# Case study: a two-helix minibinder on the PIN-like domain of VapC45

The target is the VapC45 PIN-like domain-containing protein from Lichenibacterium; the PIN fold is best known from nucleases. The binder is a 73-residue minibinder. Every structure and every effect on binding described here was computed by a structure prediction model that also judged the interface; nothing was measured.

Target sequence: MNVVFDHGTPPRLAATLDGHLSPSGGRAVHVGDLPCGRHPSDIAWIEHLRGTGLAWTLVTGDLRLQRVPIRRFAFRQAGLGGILLAGAFQALEVDAQASLLLRRWPDVEALVGPAAPPFLFELPGGRSSPLRALSL
Starting design: SALLRAIARILRSMFLVFLRLYSEIEEEIEEAEEEGEEGEVEGARRRRARLERAFYYFERFWDAFERAARAAQ

Predicted starting complex, target first:
Amino acid sequence: MNVVFDHGTPPRLAATLDGHLSPSGGRAVHVGDLPCGRHPSDIAWIEHLRGTGLAWTLVTGDLRLQRVPIRRFAFRQAGLGGILLAGAFQALEVDAQASLLLRRWPDVEALVGPAAPPFLFELPGGRSSPLRALSL
Amino acid sequence: SALLRAIARILRSMFLVFLRLYSEIEEEIEEAEEEGEEGEVEGARRRRARLERAFYYFERFWDAFERAARAAQ
């Protein structure tokens, strides 16, 4: 499974998840670590990922992805899957976010595996609350 | 068909222009807010609103094109 974390997410989450995914051949990267420059636009890193030929799942905390029409359209056109971190998740300290992300990752995989992009699921801040499908 | 592919390329190019302009306006707003330039913030927000309205009609056209292209297969 290939995962990309948005600019606004803590880089430690990407590093933590990458360590979890690496043994199975998966990857997690943070957009700040891509070769797209200091402040890559959505266009630059999206086109970079499209060039890999791999299926990428975006992790973001930015509600504008779903709420702003041009951003939602861009997401649909990129053919990406997405995980939106709920506000309650983001309110946790970074260590707790990393722990919760790993605890919940099997639930994420169970949804992402059978889903056809584009899709968007919300990851709540609870240890067992179900993920929600969000409209695109 | 070659015509449908040419039209799709044009629409994608137009979409990329919308996205670039939107991103630039948001950067302008952030910079002007940091500098306390209230007139510049207001002006950029009005341009953003106009761009969003134009994008609404572009999205309607794109969706109609995709439906027509699928029906032609």

The starting design laid two helices across a patch of the target formed mainly by two helical stretches, Asp42 to Arg50 and Pro69 to Ala78, with Arg64 and the loop residue Val68 at one edge. The patch is greasy in the middle (Ile43, Ile70, Phe73, Ala74) and charged around it (Asp42, Glu47, Arg50, Arg64, Arg71, Arg76).

On the binder's first helix, Arg12 formed a salt bridge with target Glu47 but also lay near target Arg50, a like charge. Phe15, Phe18, Leu19 and Tyr22 covered the greasy centre, and Glu26 paired with target Arg64 and Arg71. On the second helix, Phe55 sat against target Pro69, Ile70 and Phe73, Glu59 met Phe73 and Arg76, and Trp62 lay over Phe73 and Gln77.

In each trial, mutations were made to the parent sequence, meaning the best-ranked design up to that point. A variant that ranked higher became the next parent sequence.

Trial 1. The mutations Phe15Val, Leu16Val, Phe55Tyr and Glu66Thr were made together. The variant ranked far lower, and the parent sequence was kept. Binder Phe15 had rested on target Phe73 and Ala74, and Phe55 on Pro69, Ile70 and Phe73; Leu16 and Glu66 made only slight contact, with Ile43 and Gln77. The variant's placement was not predicted reliably, so its new contacts cannot be read. Lost greasy surface at position 15 may have contributed, but the four mutations cannot be separated.

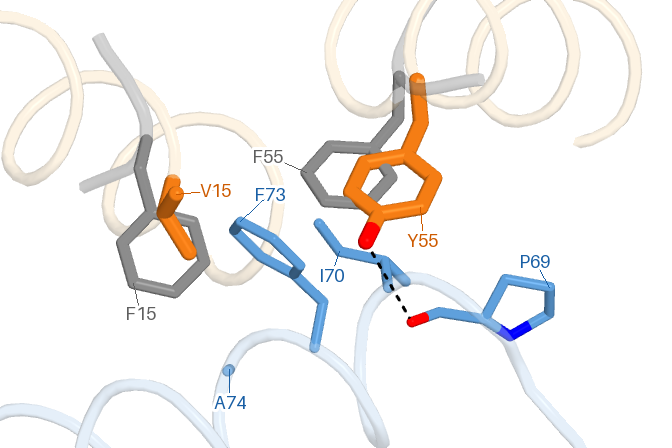
Phe15Val and Phe55Tyr, with the old side chains in gray, the new ones in orange and target residues Pro69, Ile70, Phe73 and Ala74 in blue. The close-ups each come from a single predicted structure, whose polar contacts are dashed; the text goes by what most predictions agree on, which may be fewer bonds.

Trial 2. Tyr22Glu, Gly43Ala, Glu52Gln and Trp62Thr were combined, and the result ranked far below the parent sequence, which stayed in place. On the first helix, Glu22 kept Tyr22's contacts with target Val68 and Ile70 and added a salt bridge with Arg71. Glu26, however, lost its salt bridges with Arg64 and Arg71, so the new charge may have replaced existing pairing more than it added to it. On the second helix, Thr62 still touched Phe73 but no longer Gln77. Positions 43 and 52 had no steady target contact before or after. None of this clearly accounts for so large a drop.

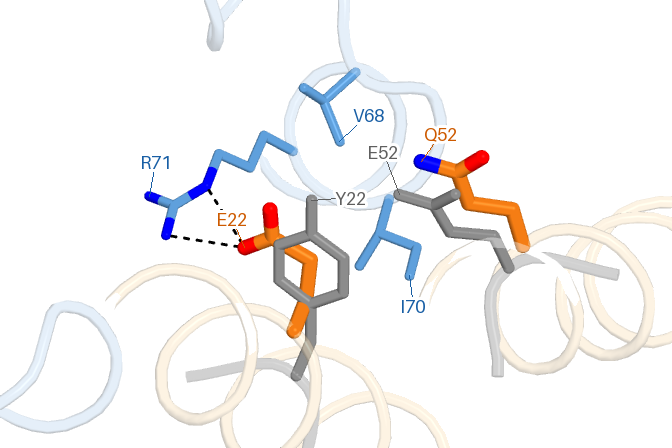
Tyr22Glu and Glu52Gln, shown with target residues Val68, Ile70 and Arg71.

Trial 3. Tyr22Arg and Glu66His were predicted to be harmful as a pair, and the parent sequence was retained. Tyr22 had lain firmly against target Val68 and Ile70; Arg22 only grazed them. Glu26 lost its salt bridge with target Arg71, and His66 gave up the light contact that Glu66 had made with Gln77. A likely reason is charge: another arginine suits poorly an edge that already carries target Arg64 and Arg71.

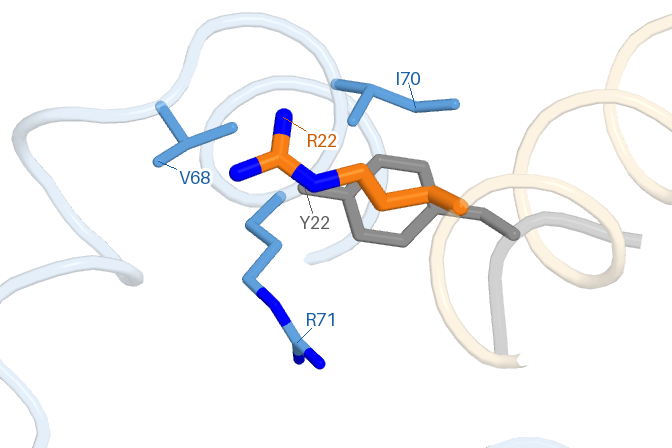
Tyr22Arg, shown with target residues Val68, Ile70 and Arg71.

Trial 4. Leu4Phe, Arg12Trp and Phe15Leu gave a variant that ranked far higher, and all three mutations passed into the new parent sequence. Trp12 replaced the salt bridge to target Glu47 with a hydrogen bond to the same residue, and spread over Ile46, Arg50, Gln77 and Ala78. Leu15 held Phe73 and Ala74 and also reached Gln77. Phe4, like Leu4, had no steady target contact. The broad, mostly greasy surface of tryptophan probably suits this region better than an arginine close to Arg50, though the trial does not isolate its share.

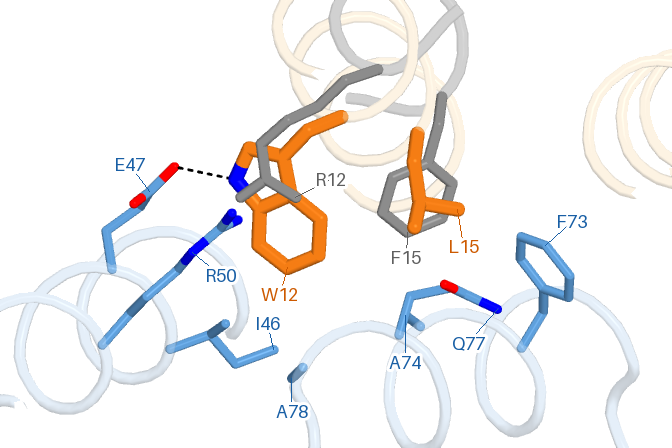
Arg12Trp and Phe15Leu, shown with target residues Ile46, Glu47, Arg50, Phe73, Ala74, Gln77 and Ala78.

Trial 5. With Arg20Ile and Trp62Leu, the design fell far below the parent sequence and was set aside. Ile20 still touched target Ile43, as Arg20 had. Leu62 stayed on Phe73 but lost Trp62's contact with Gln77. These are small changes beside a large predicted loss, and the contacts do not explain it.

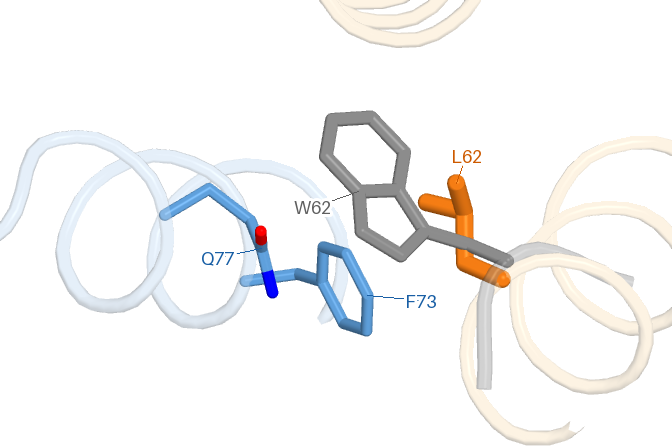
Trp62Leu, shown with target residues Phe73 and Gln77.

Trial 6. Trp12Ile and Glu59Ser together were predicted to be strongly harmful; the parent sequence did not change. Ile12 had no steady contact with the target, so everything Trp12 had held was given up: Ile46, Arg50, Gln77, Ala78 and the hydrogen bond to Glu47. Ser59 still touched Phe73. Isoleucine is probably too small to cover the ground of a tryptophan here, although the serine may have added to the loss.

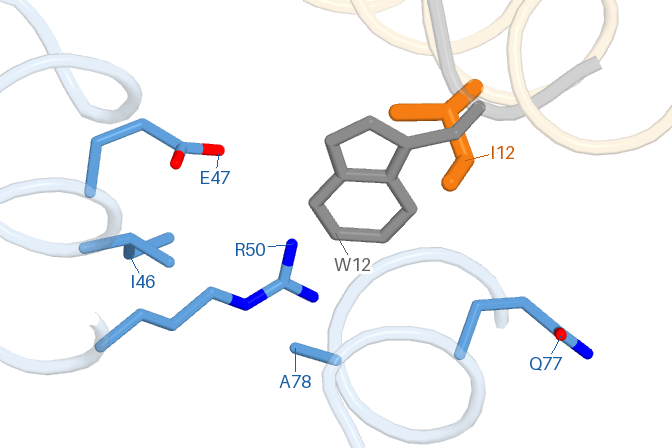
Trp12Ile, shown with target residues Ile46, Glu47, Arg50, Gln77 and Ala78.

Trial 7. Leu15Val, Arg20Leu and Glu59Ser produced a variant that ranked lower, so none was carried forward. Val15 remained on target Phe73 and Ala74 but no longer reached Gln77, as might be expected of a shorter side chain. Leu20 kept the contact with Ile43, and Ser59 the one with Phe73. How the loss divides among the three is unknown.

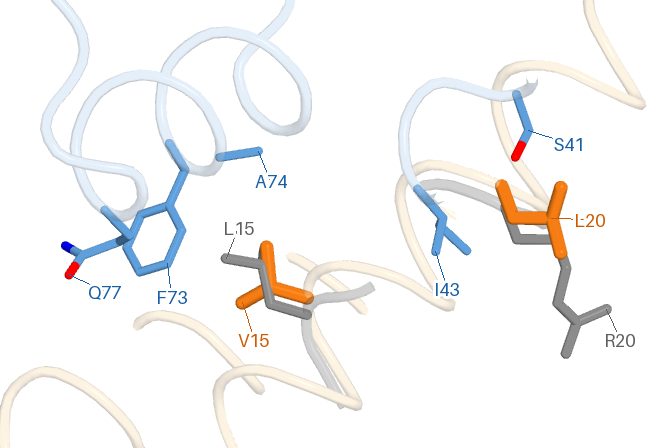
Leu15Val and Arg20Leu, shown with target residues Ser41, Ile43, Phe73, Ala74 and Gln77.

Trial 8. Tyr22Glu and Trp62Thr were made without other changes. The pair ranked higher and became part of the parent sequence. Glu22 touched target Val68, Ile70 and Arg71 and formed a salt bridge with Arg71, an attraction of opposite charges that tyrosine could not offer. Thr62 kept Phe73 but not Gln77, which instead gained a hydrogen bond from Glu66. Glu26 lost its salt bridge with Arg64. The same two mutations had been part of the poorly ranked variant in trial 2, but there the parent sequence was different and Gly43Ala and Glu52Gln came with them; which difference mattered is not known.

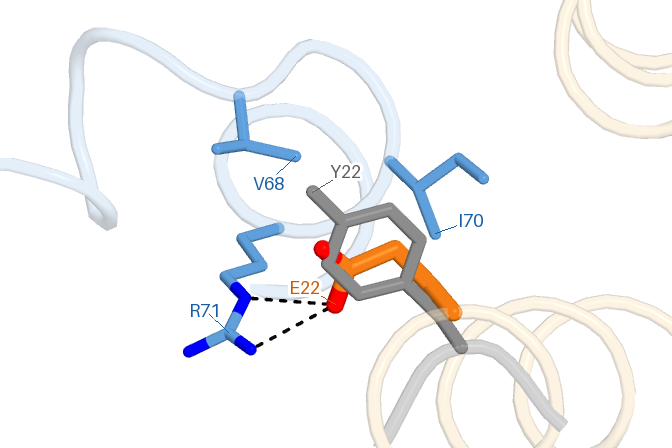
Tyr22Glu, shown with target residues Val68, Ile70 and Arg71.

Trial 9. Leu19Glu and Leu51Trp sent the ranking far down, and the parent sequence stood. Leu19, in the middle of the first helix, had lain against target Ile70 and Arg71, while Leu51 on the second helix touched Ile70. No dependable placement was predicted for the variant. A charged glutamate in place of a greasy leucine beside Ile70 is one plausible cost, but the bulky Trp51 may be equally involved.

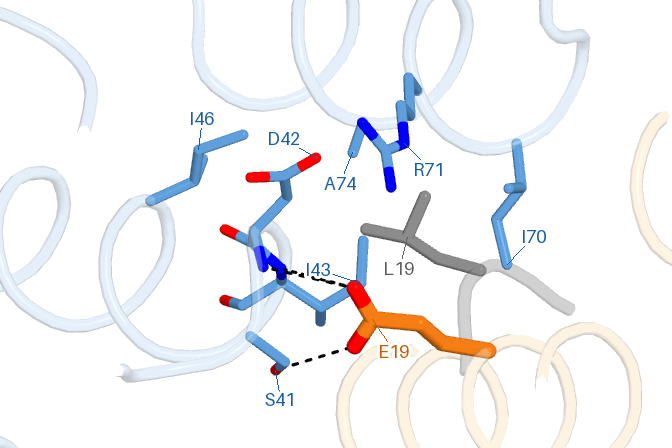
Leu19Glu, shown with target residues Ser41, Asp42, Ile43, Ile46, Ile70, Arg71 and Ala74.

Trial 10. Trp12Asp, Leu19Phe and Asp63Gln were predicted to be very harmful in combination, and the parent sequence was left as it was. Asp12 made no steady contact, abandoning target Ile46, Glu47, Arg50, Gln77 and Ala78. Phe19 touched Ile43 and Arg71 rather than Ile70 and Arg71, and Gln63 had only a faint contact with Phe73. The small, charged aspartate could hardly replace tryptophan's broad surface, which probably accounts for part of the drop.

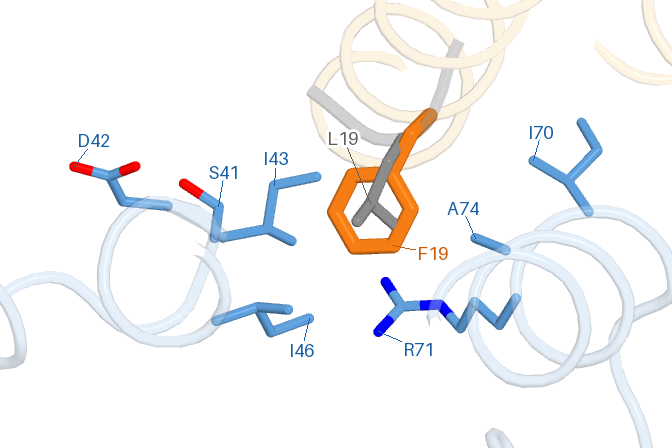
Leu19Phe, shown with target residues Ser41, Asp42, Ile43, Ile46, Ile70, Arg71 and Ala74.

Trial 11. Arg20Gln and Ser23Gln left the ranking about where it was, a harmless pair by prediction, and were not carried forward. Gln20 kept Arg20's contact with target Ile43. Gln23 exchanged Ser23's light touch on Arg71 for contact and a hydrogen bond with Asp42. The longer polar side chain probably made that reach possible, but the new bond brought no clear predicted gain.

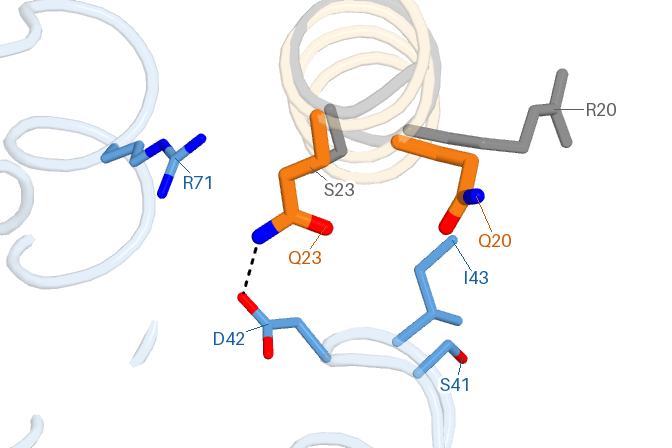
Arg20Gln and Ser23Gln, shown with target residues Ser41, Asp42, Ile43 and Arg71.

Trial 12. Leu16Val and Glu59Arg ranked lower than the parent sequence, which was kept. Val16 held target Ile43 but lost Glu47. Arg59 still touched Phe73, but the salt bridge between Glu59 and target Arg76 was gone. Trp12 also shifted, gaining Ile43 and losing Glu47 and Arg50. Placing a positive charge near Arg76 is a likely part of the cost, with the smaller Val16 a possible second part.

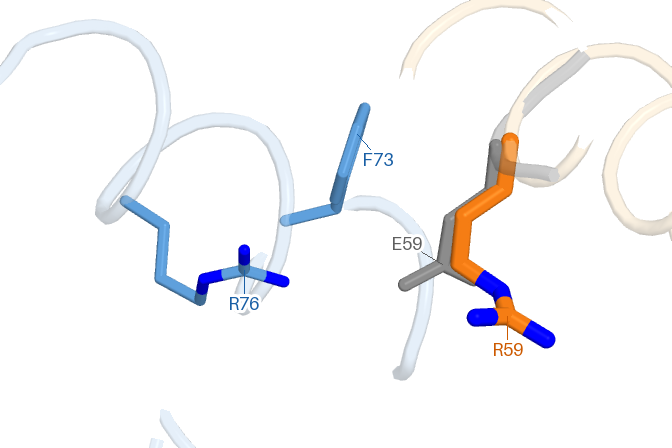
Glu59Arg, shown with target residues Phe73 and Arg76.

Trial 13. Arg48Tyr and Glu66Gln made little difference to the ranking, and the parent sequence went on without them. Tyr48 brushed target Val68, where Arg48 had no steady contact. Gln66 preserved the hydrogen bond to Gln77, which is reasonable for a side chain that is uncharged but still polar. Glu26 regained salt bridges with Arg64 and Arg71, yet the overall ranking did not reflect it.

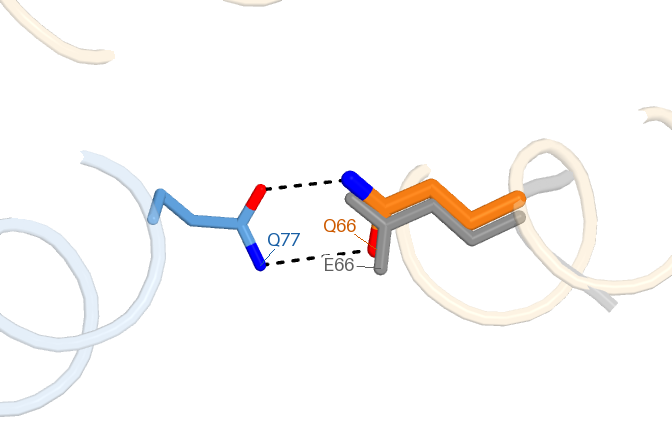
Glu66Gln, shown with target residue Gln77.

Trial 14. Trp12Phe, Leu16Trp, Phe18Leu and Glu59His together ranked far lower, leaving the parent sequence in place. In that parent, Trp12 covered target Ile46, Glu47, Arg50, Gln77 and Ala78; Leu16 met Ile43 and Glu47; Phe18 met Ile70; and Glu59 met Phe73 and Arg76. The variant had no trustworthy predicted placement. Side-chain size changed at several neighbouring points at once, which may have upset the fit, but no single mutation can be blamed.

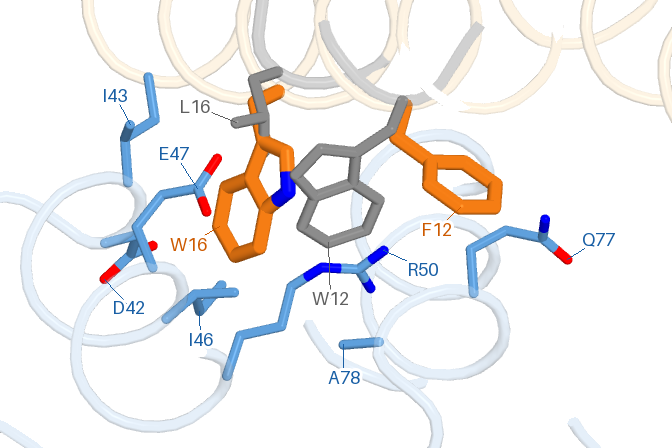
Trp12Phe and Leu16Trp, with the variant laid onto the earlier design's pose, and target residues Asp42, Ile43, Ile46, Glu47, Arg50, Gln77 and Ala78.

Trial 15. Phe55Lys and Glu59Lys were predicted to be severely harmful, and neither was kept. Phe55 had covered target Pro69, Ile70 and Phe73; Glu59 had touched Phe73 and bridged to Arg76. The model could not place the variant with confidence. The chemistry offers a probable reason: one lysine replaced a greasy aromatic ring, and the other put a positive charge where a negative one had faced an arginine.

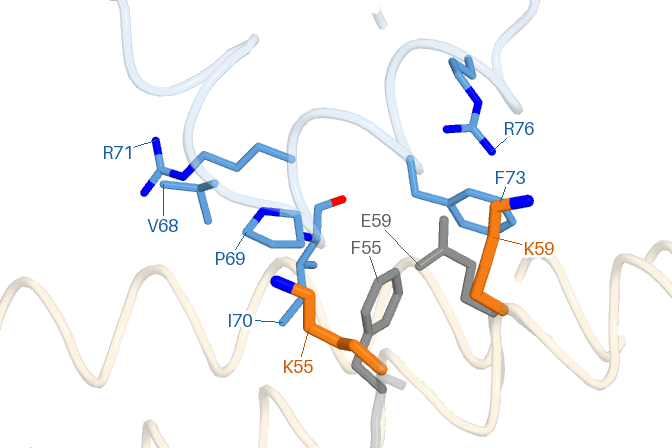
Phe55Lys and Glu59Lys, with the variant laid onto the earlier design's pose, and target residues Val68, Pro69, Ile70, Arg71, Phe73 and Arg76.

Trial 16. Leu15Pro and Leu16Ile lowered the ranking greatly, so the parent sequence remained. Leu15 had rested on target Phe73, Ala74 and Gln77, and Leu16 on Ile43 and Glu47. The variant's position on the target was not predicted reliably. Proline tends to break or bend a helix, and position 15 lies within the first one, so damage to the helix itself is a likely cause; the share of Ile16 is unknown.

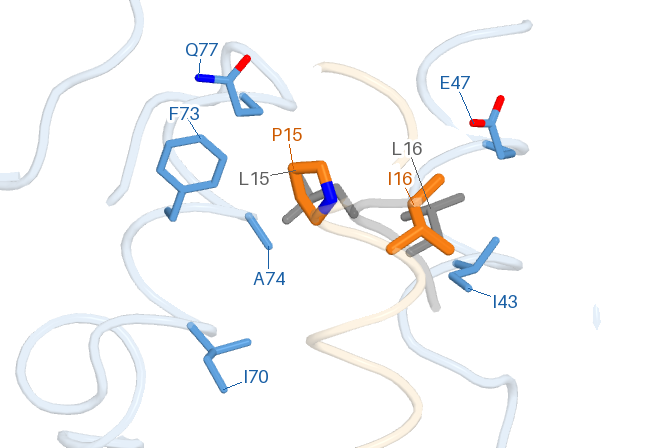
Leu15Pro and Leu16Ile, shown with target residues Ile43, Glu47, Ile70, Phe73, Ala74 and Gln77.

Trial 17. Ser23Gln, Arg48Tyr, Asp63Leu and Glu66Gln were introduced together. The variant ranked higher, and all four mutations entered the parent sequence. Leu63 settled on target Phe73, where Asp63 had made only weak contact with Phe73 and Arg76. Gln23 formed a hydrogen bond with Asp42, Tyr48 lightly touched Val68, and Gln66 kept its hydrogen bond to Gln77. Glu26 regained salt bridges with Arg64 and Arg71, while Leu19 lost Ile70. A greasy leucine probably suits Phe73 better than an aspartate, but Asp63Leu was not tested alone.

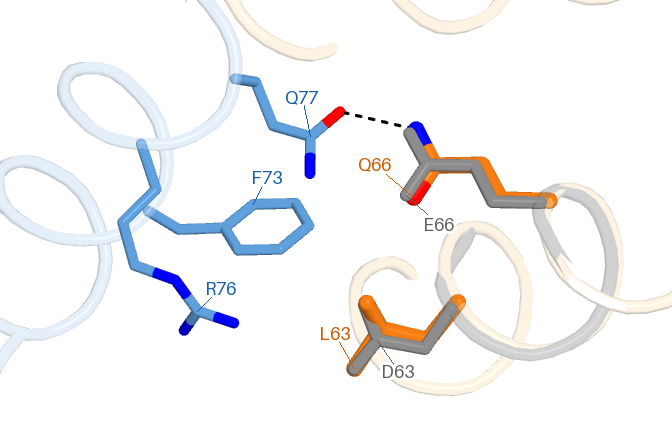
Asp63Leu and Glu66Gln, shown with target residues Phe73, Arg76 and Gln77.

Trial 18. Phe18Val and Glu22Arg took the ranking far below that of the parent sequence, which was retained. Val18 still touched target Ile70. Arg22 formed a salt bridge with Asp42 but lay close to Arg71, the residue Glu22 had paired with. Gln23 lost its hydrogen bond to Asp42, and Glu30 its salt bridge with Arg64. Repulsion between Arg22 and Arg71 is a likely contributor, in keeping with the poor ranking of arginine here in trial 3.

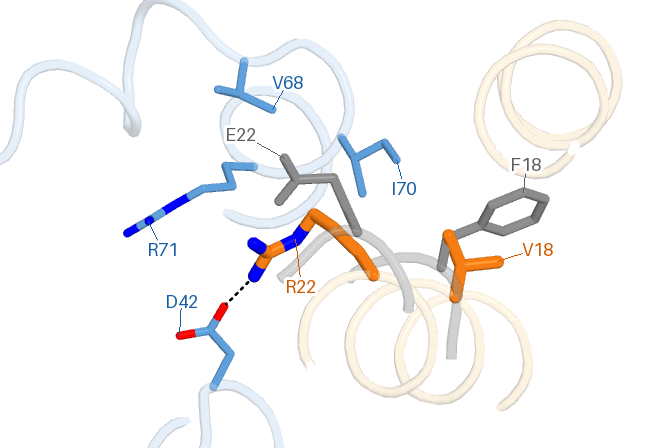
Phe18Val and Glu22Arg, shown with target residues Asp42, Val68, Ile70 and Arg71.

Trial 19. Leu19Ile, Glu22Phe, Glu26Tyr and Glu59Met were predicted to be strongly harmful as a set, and the parent sequence was unchanged. Phe22 kept target Ile70 but lost Val68 and the salt bridge with Arg71. Tyr26 had no steady contact, ending the pairing with Arg64 and Arg71. Ile19 moved from Arg71 and Ala74 to Ile43 and Ile70, and Met59 stayed on Phe73. Removing negative charges that faced target arginines probably cost the most, though the mutations were not separated.

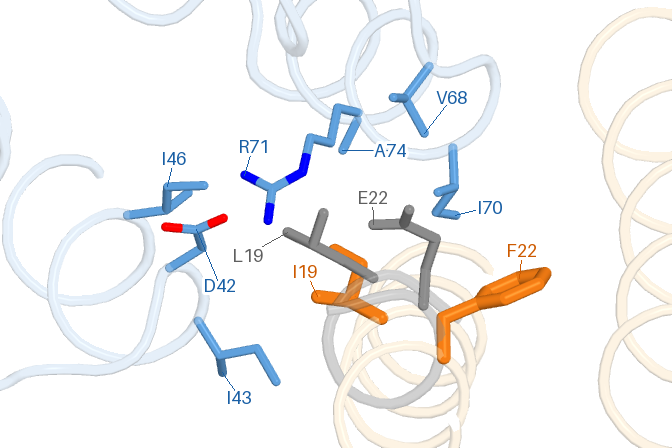
Leu19Ile and Glu22Phe, shown with target residues Asp42, Ile43, Ile46, Val68, Ile70, Arg71 and Ala74.

The best-ranked design overall was the parent sequence that came out of trial 17.

Best design: SALFRAIARILWSMLLVFLRLEQEIEEEIEEAEEEGEEGEVEGARRRYARLERAFYYFERFTLAFQRAARAAQ

It differs from the starting design by Leu4Phe, Arg12Trp, Phe15Leu, Tyr22Glu, Ser23Gln, Arg48Tyr, Trp62Thr, Asp63Leu and Glu66Gln. It ranked far higher than the start, and its interface was predicted with confidence. Whether it binds in reality is unknown.

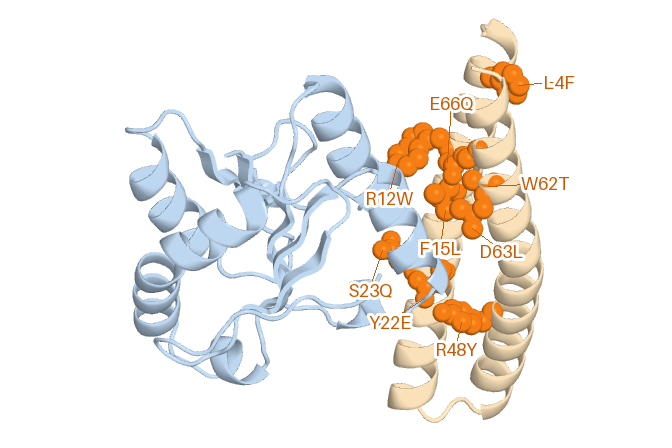
The whole complex of the best design, with the target in pale blue, the binder in pale orange and the side chains that differ from the start as orange spheres.

What this target wants from a binder

The predictions favor a greasy centre with negative charge toward the arginine edge. On the first helix, position 12 favors tryptophan, which spans target Ile46, Glu47, Arg50, Gln77 and Ala78; isoleucine, aspartate and phenylalanine all appeared in far lower-ranked variants, always with other mutations. Positions 15, 16 and 19 favor leucine. Valine at 15 or 16 never ranked well, and proline at 15 is best avoided. Position 18 favors phenylalanine against Ile70, on thinner evidence.

Facing target Arg64 and Arg71, glutamate is favored at positions 22 and 26. Arginine at 22 did poorly in both of its trials, while glutamate at 22 did well only in the later parent sequence, so its value may depend on its surroundings. Glutamine at 23 can reach Asp42, but appears harmless more than decisive. At position 20, glutamine was tolerated, whereas isoleucine and leucine came with losses that cannot be pinned on them.

On the second helix, position 55 favors phenylalanine over Pro69, Ile70 and Phe73. Position 59 favors glutamate, near Phe73 and Arg76; every replacement tried there sat in a lower-ranked variant, and positive charge is the one to avoid on chemical grounds. Threonine at 62 and leucine at 63 both suit Phe73 in the best design, and glutamine at 66 keeps a hydrogen bond to Gln77. Most of these mutations were tested in company, so each preference is a computed tendency, not an established rule.